Biochemist: A tryptophan sits just ahead of the two active-site cysteines in our target, a thioredoxin from Micromonosporaceae.

The target sequence is: MTLLAYFSAPWCAPCRKFGPLLTAEAQARGLSVQRFDVDRDARTSAQNGITSVPTVLVWRDGQVVDRFGQLPPAALRERLEAACGR

The starting antibody Fv is: VH: QVQLVQSGAEVKKPGSSVKVSCKASGGTSYSYLISWVRQAPGQGLEWMGGIYNVSDTANYAQKFQGRVTITADESTSTAYMELSSLRSEDTAVYYCARTDYSDDEMDPDIPPAMSIWGQGTTVTVSS VL: QSALTQPASVSASPGQSITISCTGTSSDVRDLDDVSWYQQHPGKAPKLLIFDDSKRPSGVSHRFSGSKSGNTASLTISGLQAEDEADYYCSSRIKEKTDVFGTGTKVTVL

A model of the two together, with the target as the first chain:
Amino acid sequence: MTLLAYFSAPWCAPCRKFGPLLTAEAQARGLSVQRFDVDRDARTSAQNGITSVPTVLVWRDGQVVDRFGQLPPAALRERLEAACGR
Amino acid sequence: QVQLVQSGAEVKKPGSSVKVSCKASGGTSYSYLISWVRQAPGQGLEWMGGIYNVSDTANYAQKFQGRVTITADESTSTAYMELSSLRSEDTAVYYCARTDYSDDEMDPDIPPAMSIWGQGTTVTVSS
Amino acid sequence: QSALTQPASVSASPGQSITISCTGTSSDVRDLDDVSWYQQHPGKAPKLLIFDDSKRPSGVSHRFSGSKSGNTASLTISGLQAEDEADYYCSSRIKEKTDVFGTGTKVTVL
């Protein structure tokens, strides 16, 4: 099962623009997005090496198989298609 | 619906400190930032610093680093700004301003910017 | 001083359109982020007009519009009215959780 972990913060302007795009593209592919706030979820963020926002981790079968920041729509679609295919 | 009420005007001598309070009423946002902005007579707006409630951390403009301390008491919904080593050029109106954040999506009724302002506190520094 | 420069004053007649620029002038503000615009009438606290570069809060007139390109943001006031005579300030985030105001622009309605 593939899961997207999306790390963001309310004060992050790029996150406010990227979050809706990520949600829509993930929904179109039946991918679940779990959201984390880097200030409220500081321990989880540190454990995953999150040093900037926005950050997306792609989890498959309990392992991180991809990691990326804000992407334009075409690049995001490519990453999410890869997440579905493998 | 959120209102910010600041403490009253102060007259101070050079070298002293001032502490201005900013009490919120009616606010329910889970995440918010309280900023402090001053305006000297006939001058523009100057951002001094702010405190984010979730992390309880303050950030300061470089000009004020070392002289300003911003704190918050969530139990009383009150933020404080203390400015030390006052000089005549610190004579200004001091505003607090609040930025509320919505949980997930952009909401034009909850803009992520300084949309709620206190009435201002006049601080006069004279010898 | 301020790393965001605005023209000191702009004037126009009622019904005209004006544009106020806001330009980053140091390496810390080369790429403007999360630009807001504020209107301030004499003796009053500032009022938010634009956030996130171009968005209007509920209740703000469509006569106000914002845009941004590179290190320059712009506020346009169309259909200028007497009540628009005020001071206008841009604001941008220059570092994580650190903001700055522009130098301010006095708008005079002739």

How should I read the trials?

Structural biologist: Every structure and binding effect is a model's prediction, with no experiment behind it. Numbering runs sequentially along each chain. Binder residues are marked VH or VL; unmarked ones, like that tryptophan, W11, are the target's.

Biochemist: VH Y30, in CDR-H1, rests against R40. Would VH Y30R likely compromise the binder's hold?

Structural biologist: Unlikely; the predicted hold tightens greatly, making this the running best. The arginine's backbone hydrogen-bonds to R40, but two positive charges now sit close together, so the contacts hardly explain so large a gain.

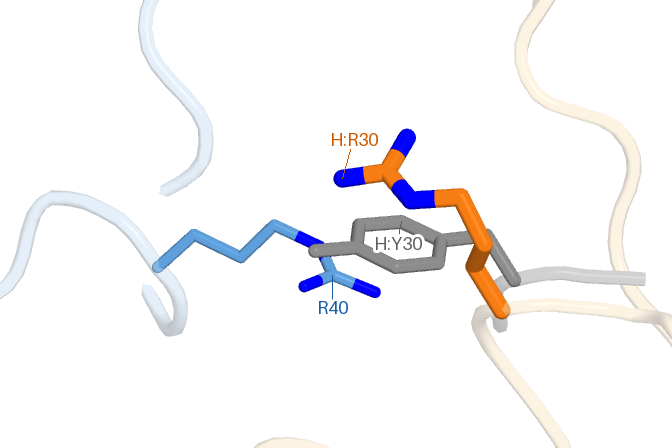
VH Y30R beside R40, with the old side chain gray, the new one orange and the target blue. Each close-up shows one of several predicted models, with close polar atoms joined by dashes; the discussion ignores those that don't recur across predictions.

Biochemist: VH S55, in CDR-H2, lies against D39. Does VH S55T push affinity up or down?

Structural biologist: Neither direction, the prediction suggests, so serine stays. Threonine makes the same contact, and its extra methyl apparently adds little.

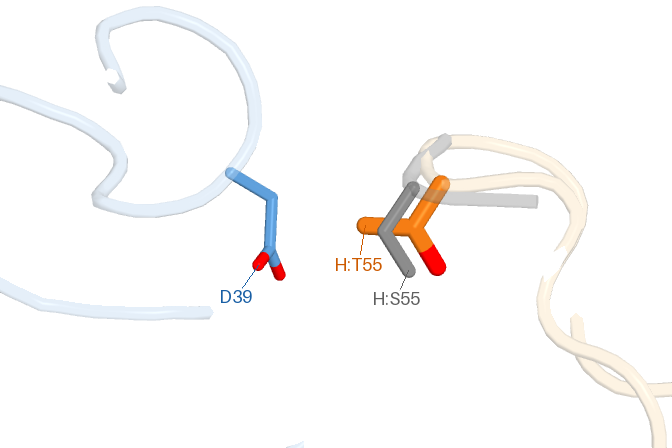
VH S55T beside D39.

Biochemist: VH R30 bonds to R40, while VH I110, in CDR-H3, has no stable target contact. Is VH R30Y with VH I110V a downgrade from the running best?

Structural biologist: Yes, a large predicted downgrade. Valine also stays off the target, and tyrosine both packs against R40 and keeps the backbone bond. That bond therefore seems insufficient to explain arginine's earlier advantage.

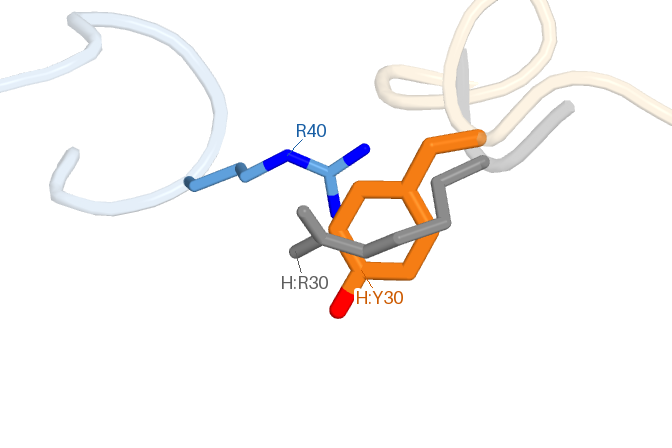
VH R30Y beside R40.

Biochemist: VH S31 hydrogen-bonds to R40. In CDR-H3, VH Y101 covers P10 and W11, and VH P112 meets R16. What do VH S31N, Y101A and P112G together do to binding strength?

Structural biologist: Predicted strength falls sharply, and the binder cannot be placed reliably. Losing an aromatic surface and loosening the loop could both matter, but no single mutation can be blamed.

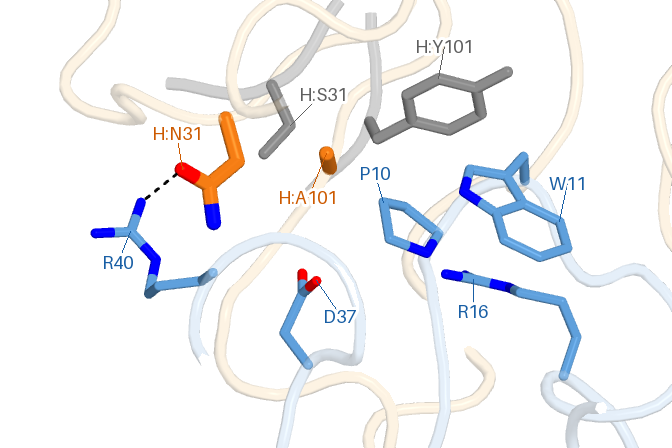
VH Y101A and VH S31N with P10, W11, R16, D37 and R40.

Biochemist: VL D33, in CDR-L1, only grazes P14. Would VL D33M, plus VH S31Y at the serine bonded to R40, compromise the hold?

Structural biologist: Yes, severely, in the model. Methionine settles against P14 and tyrosine against P10 and R40, but both VH 30 and VH 31 lose their hydrogen bonds to R40. The added bulk may not repay that loss.

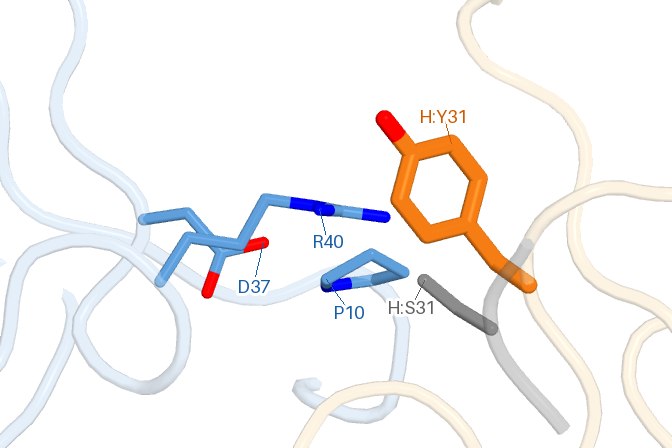
VH S31Y with P10, D37 and R40.

Biochemist: VL K97, in CDR-L3, leans on W11, and VH R30 bonds to R40. Which way does affinity go with VL K97R and VH R30Y?

Structural biologist: Down, by prediction. The new arginine still leans on W11, while the tyrosine scarcely reaches R40. I suspect the tyrosine, given the opening trial.

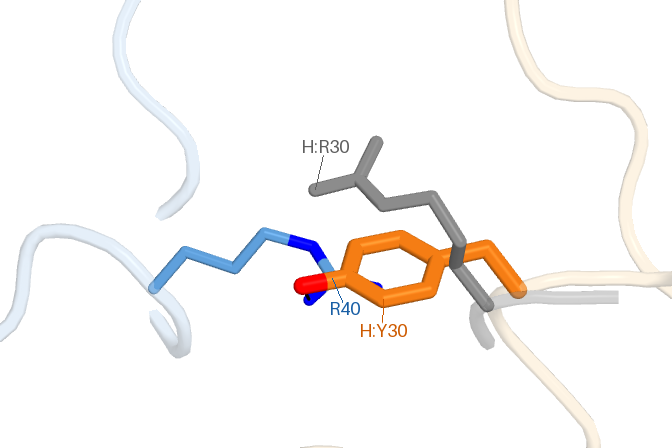
VH R30Y near R40.

Biochemist: VL R93, also in CDR-L3, just brushes W11. Should VL R93W count as a downgrade?

Structural biologist: Yes, a computed downgrade. Yet the new tryptophan hydrogen-bonds to the W11 backbone and spreads over W11, C12, A13 and P14, while VH M106 gains contact with P20. The contacts leave the loss unexplained.

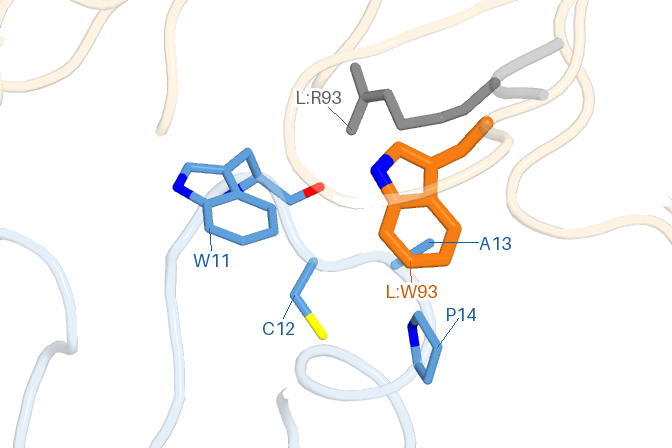
VL R93W with W11, C12, A13 and P14.

Biochemist: Take VL K97R alone, replacing the lysine against W11. What is its impact on binding strength?

Structural biologist: Predicted strength is essentially unaffected, so lysine stays. Either long side chain can lie along the indole ring. That strengthens the case against VH R30Y in the earlier pairing.

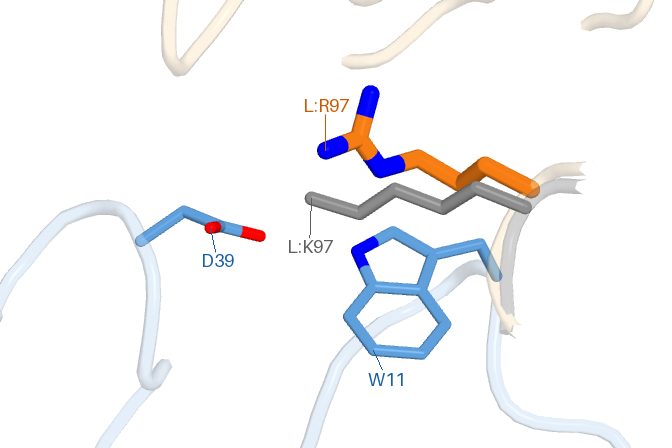
VL K97R with W11 and D39.

Biochemist: VH P112 contacts R16, VL D33 skims P14, and VL D53, in CDR-L2, forms a salt bridge with K17. Would VH P112A, VL D33T and VL D53R compromise the hold?

Structural biologist: Very likely; the predicted hold is far weaker, with no trustworthy pose. Facing K17 with a positive charge is a plausible cause, though the other mutations may contribute.

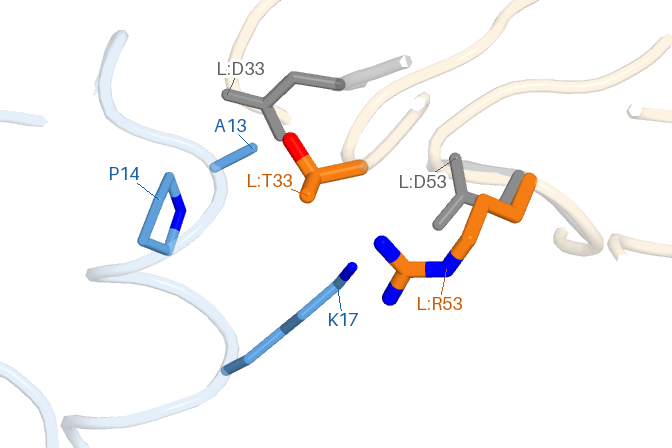
VL D33T and VL D53R, laid onto the earlier pose, with A13, P14 and K17.

Biochemist: VL E96 and VL K97 lie against W11, which VL R93 touches lightly. What is your opinion of VL R93E, E96A and K97Y together?

Structural biologist: Modelled affinity goes down. Alanine and tyrosine still meet W11, and glutamate grazes W11 and A13. The loop becomes more negative near D39, which might hurt, but the contacts show no clear cause.

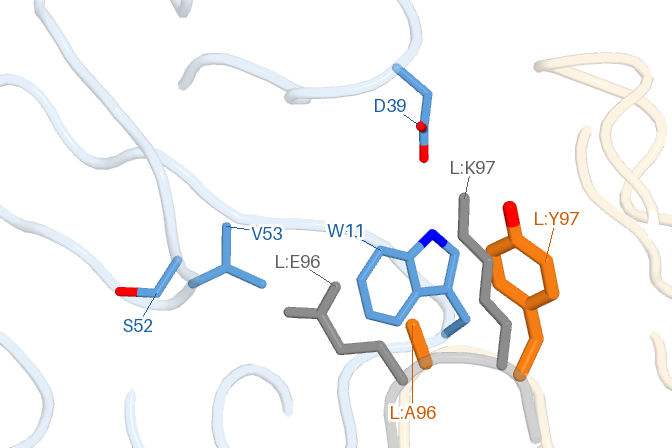
VL K97Y and VL E96A with W11, D39, S52 and V53.

Biochemist: VL K97 rests on W11, and nearby VL D99 makes no lasting target contact. Is VL K97R with VL D99Y a downgrade?

Structural biologist: No, a predicted upgrade, and the new running best. Arginine keeps W11 and forms a salt bridge with D39, although VL E96 now sits near that like charge. Tyrosine only brushes W11. Since VL K97R alone was neutral, VL D99Y seems to matter, by itself or in partnership, perhaps by removing a negative charge.

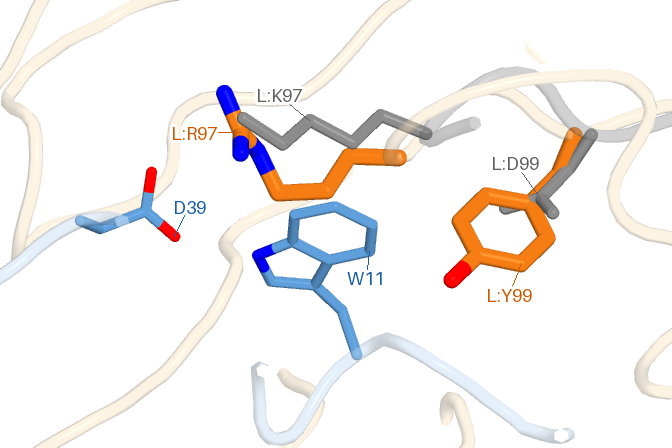
VL K97R and VL D99Y with W11 and D39.

Biochemist: Now VH S55 grazes D39, VL R93 grazes W11 and P14, and VL R97 contacts W11 and bridges to D39. What is the impact of VH S55T, VL R93M and VL R97I?

Structural biologist: Computed binding strength increases, and all three enter the running best. Threonine packs against D39, while methionine and isoleucine both sit on W11. The salt bridge is gone, so it appears dispensable. Nonpolar chains plausibly suit the indole, though the credit cannot be divided.

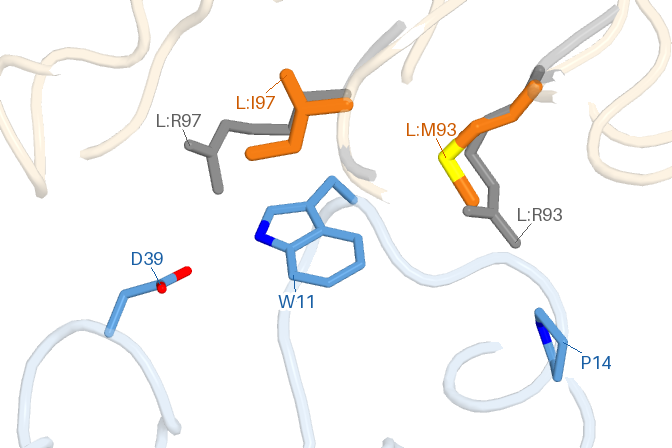
VL R97I and VL R93M with W11, P14 and D39.

Biochemist: VH Y52, in CDR-H2, lies against both W11 and D39. Would VH Y52N loosen the hold?

Structural biologist: Yes, the model has it loosening greatly. Asparagine hydrogen-bonds to D39 but leaves W11. One polar bond probably cannot replace the ring's broad contact.

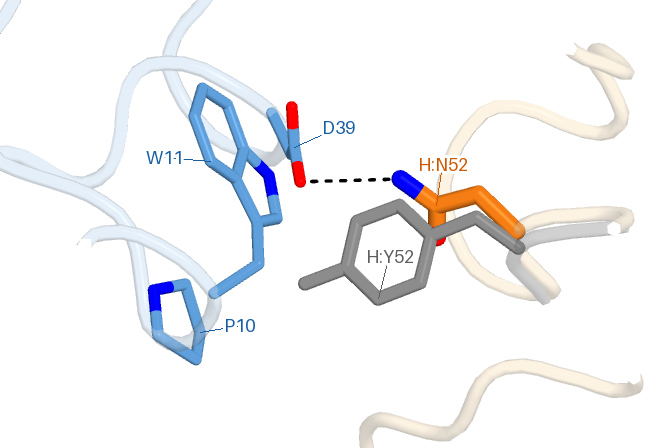
VH Y52N with P10, W11 and D39.

Biochemist: And VH Y52L, replacing that same ring between W11 and D39: up or down?

Structural biologist: Far down, in the prediction. Leucine keeps W11 but loses D39, and the binder shifts. VH R30 forms a salt bridge with D37, VL D33 forms one with K17, and VL M93 reaches A13, but VH R30, S31 and V54 lose their interactions with R40. Together, these two trials suggest the position needs to span both W11 and D39.

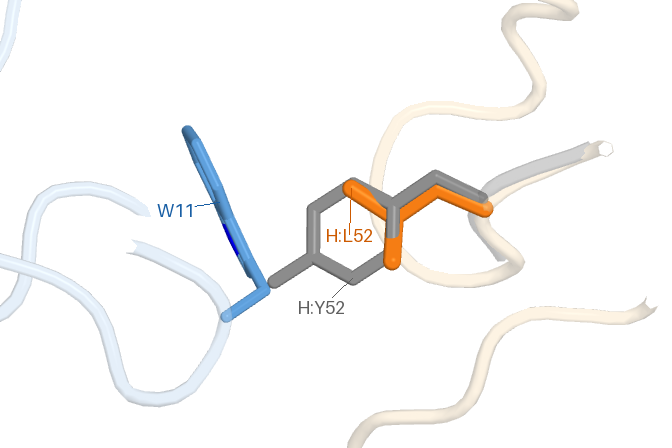
VH Y52L beside W11, with the old binder laid onto the new pose.

Biochemist: VH R30 bonds to R40, VL E96 contacts W11, and VH E105, in CDR-H3, lies on G19 and forms a salt bridge with R35. Are VH R30K, VH E105D and VL E96R a downgrade?

Structural biologist: No, essentially a lateral move in the model, so the running best stands. Lysine keeps the backbone bond, and arginine keeps W11 while bridging to D39. The shorter aspartate only skims R16 and R35. One salt bridge may offset the other.

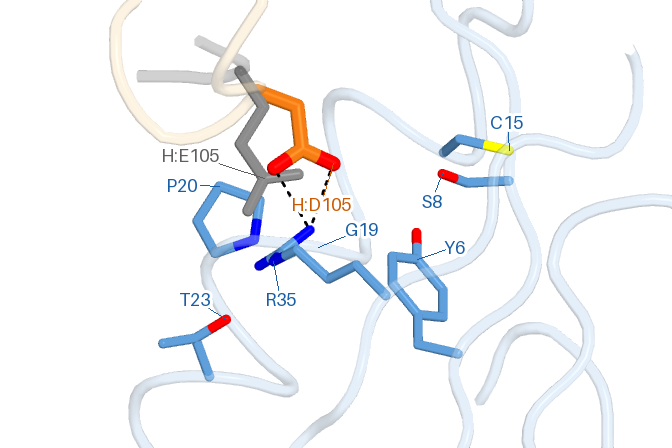
VH E105D with Y6, S8, C15, G19, P20, T23 and R35.

Biochemist: VH Y101 covers P10 and W11, and VH R30 still bonds to R40. How does VH Y101F with VH R30Y affect binding strength?

Structural biologist: It is expected to decrease. Phenylalanine keeps both contacts and tyrosine keeps the backbone bond, so the contacts offer no explanation. Every return to tyrosine at VH 30 has fared worse, so I cannot blame the missing hydroxyl at VH 101.

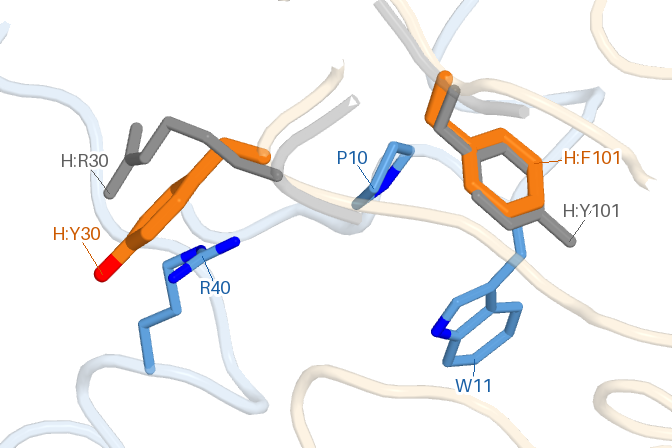
VH Y101F and VH R30Y with P10, W11 and R40.

Biochemist: Which design is best overall?

Structural biologist: The one carrying VH Y30R and S55T with VL R93M, K97I and D99Y. It has a confidently modelled interface and is predicted to bind far better than the start.

Its sequence is: VH: QVQLVQSGAEVKKPGSSVKVSCKASGGTSRSYLISWVRQAPGQGLEWMGGIYNVTDTANYAQKFQGRVTITADESTSTAYMELSSLRSEDTAVYYCARTDYSDDEMDPDIPPAMSIWGQGTTVTVSS VL: QSALTQPASVSASPGQSITISCTGTSSDVRDLDDVSWYQQHPGKAPKLLIFDDSKRPSGVSHRFSGSKSGNTASLTISGLQAEDEADYYCSSMIKEITYVFGTGTKVTVL

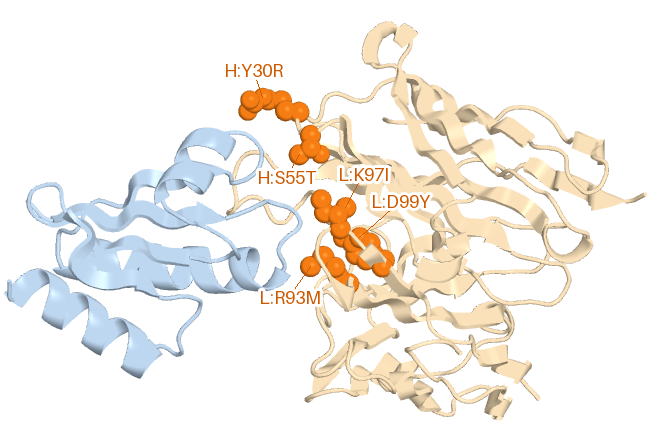
The final complex, with the target pale blue, the binder pale orange and side chains that differ from the start as orange spheres.

Biochemist: So what does this target want from a binder?

Structural biologist: The predictions favor surrounding W11 with aromatic and nonpolar side chains: tyrosine at VH 52, a ring at VH 101, and methionine and isoleucine at VL 93 and 97, accompanied by tyrosine at VL 99. Beside R40, they favor arginine at VH 30, possibly lysine, and a small hydrogen-bonding serine at VH 31.

The target's positive residues take acidic partners in the best model: VL D34 and D52 for R16, VL D53 for K17, and VH E105 for R35. VH P112 also rests on R16, although none of these positions was tested alone.

The predictions argue against shrinking VH Y52, restoring tyrosine at VH 30 or placing tryptophan at VL 93. More tentatively, avoid bulk at VH 31, a positive charge facing K17, and stripping the ring and proline from CDR-H3 at VH 101 and 112.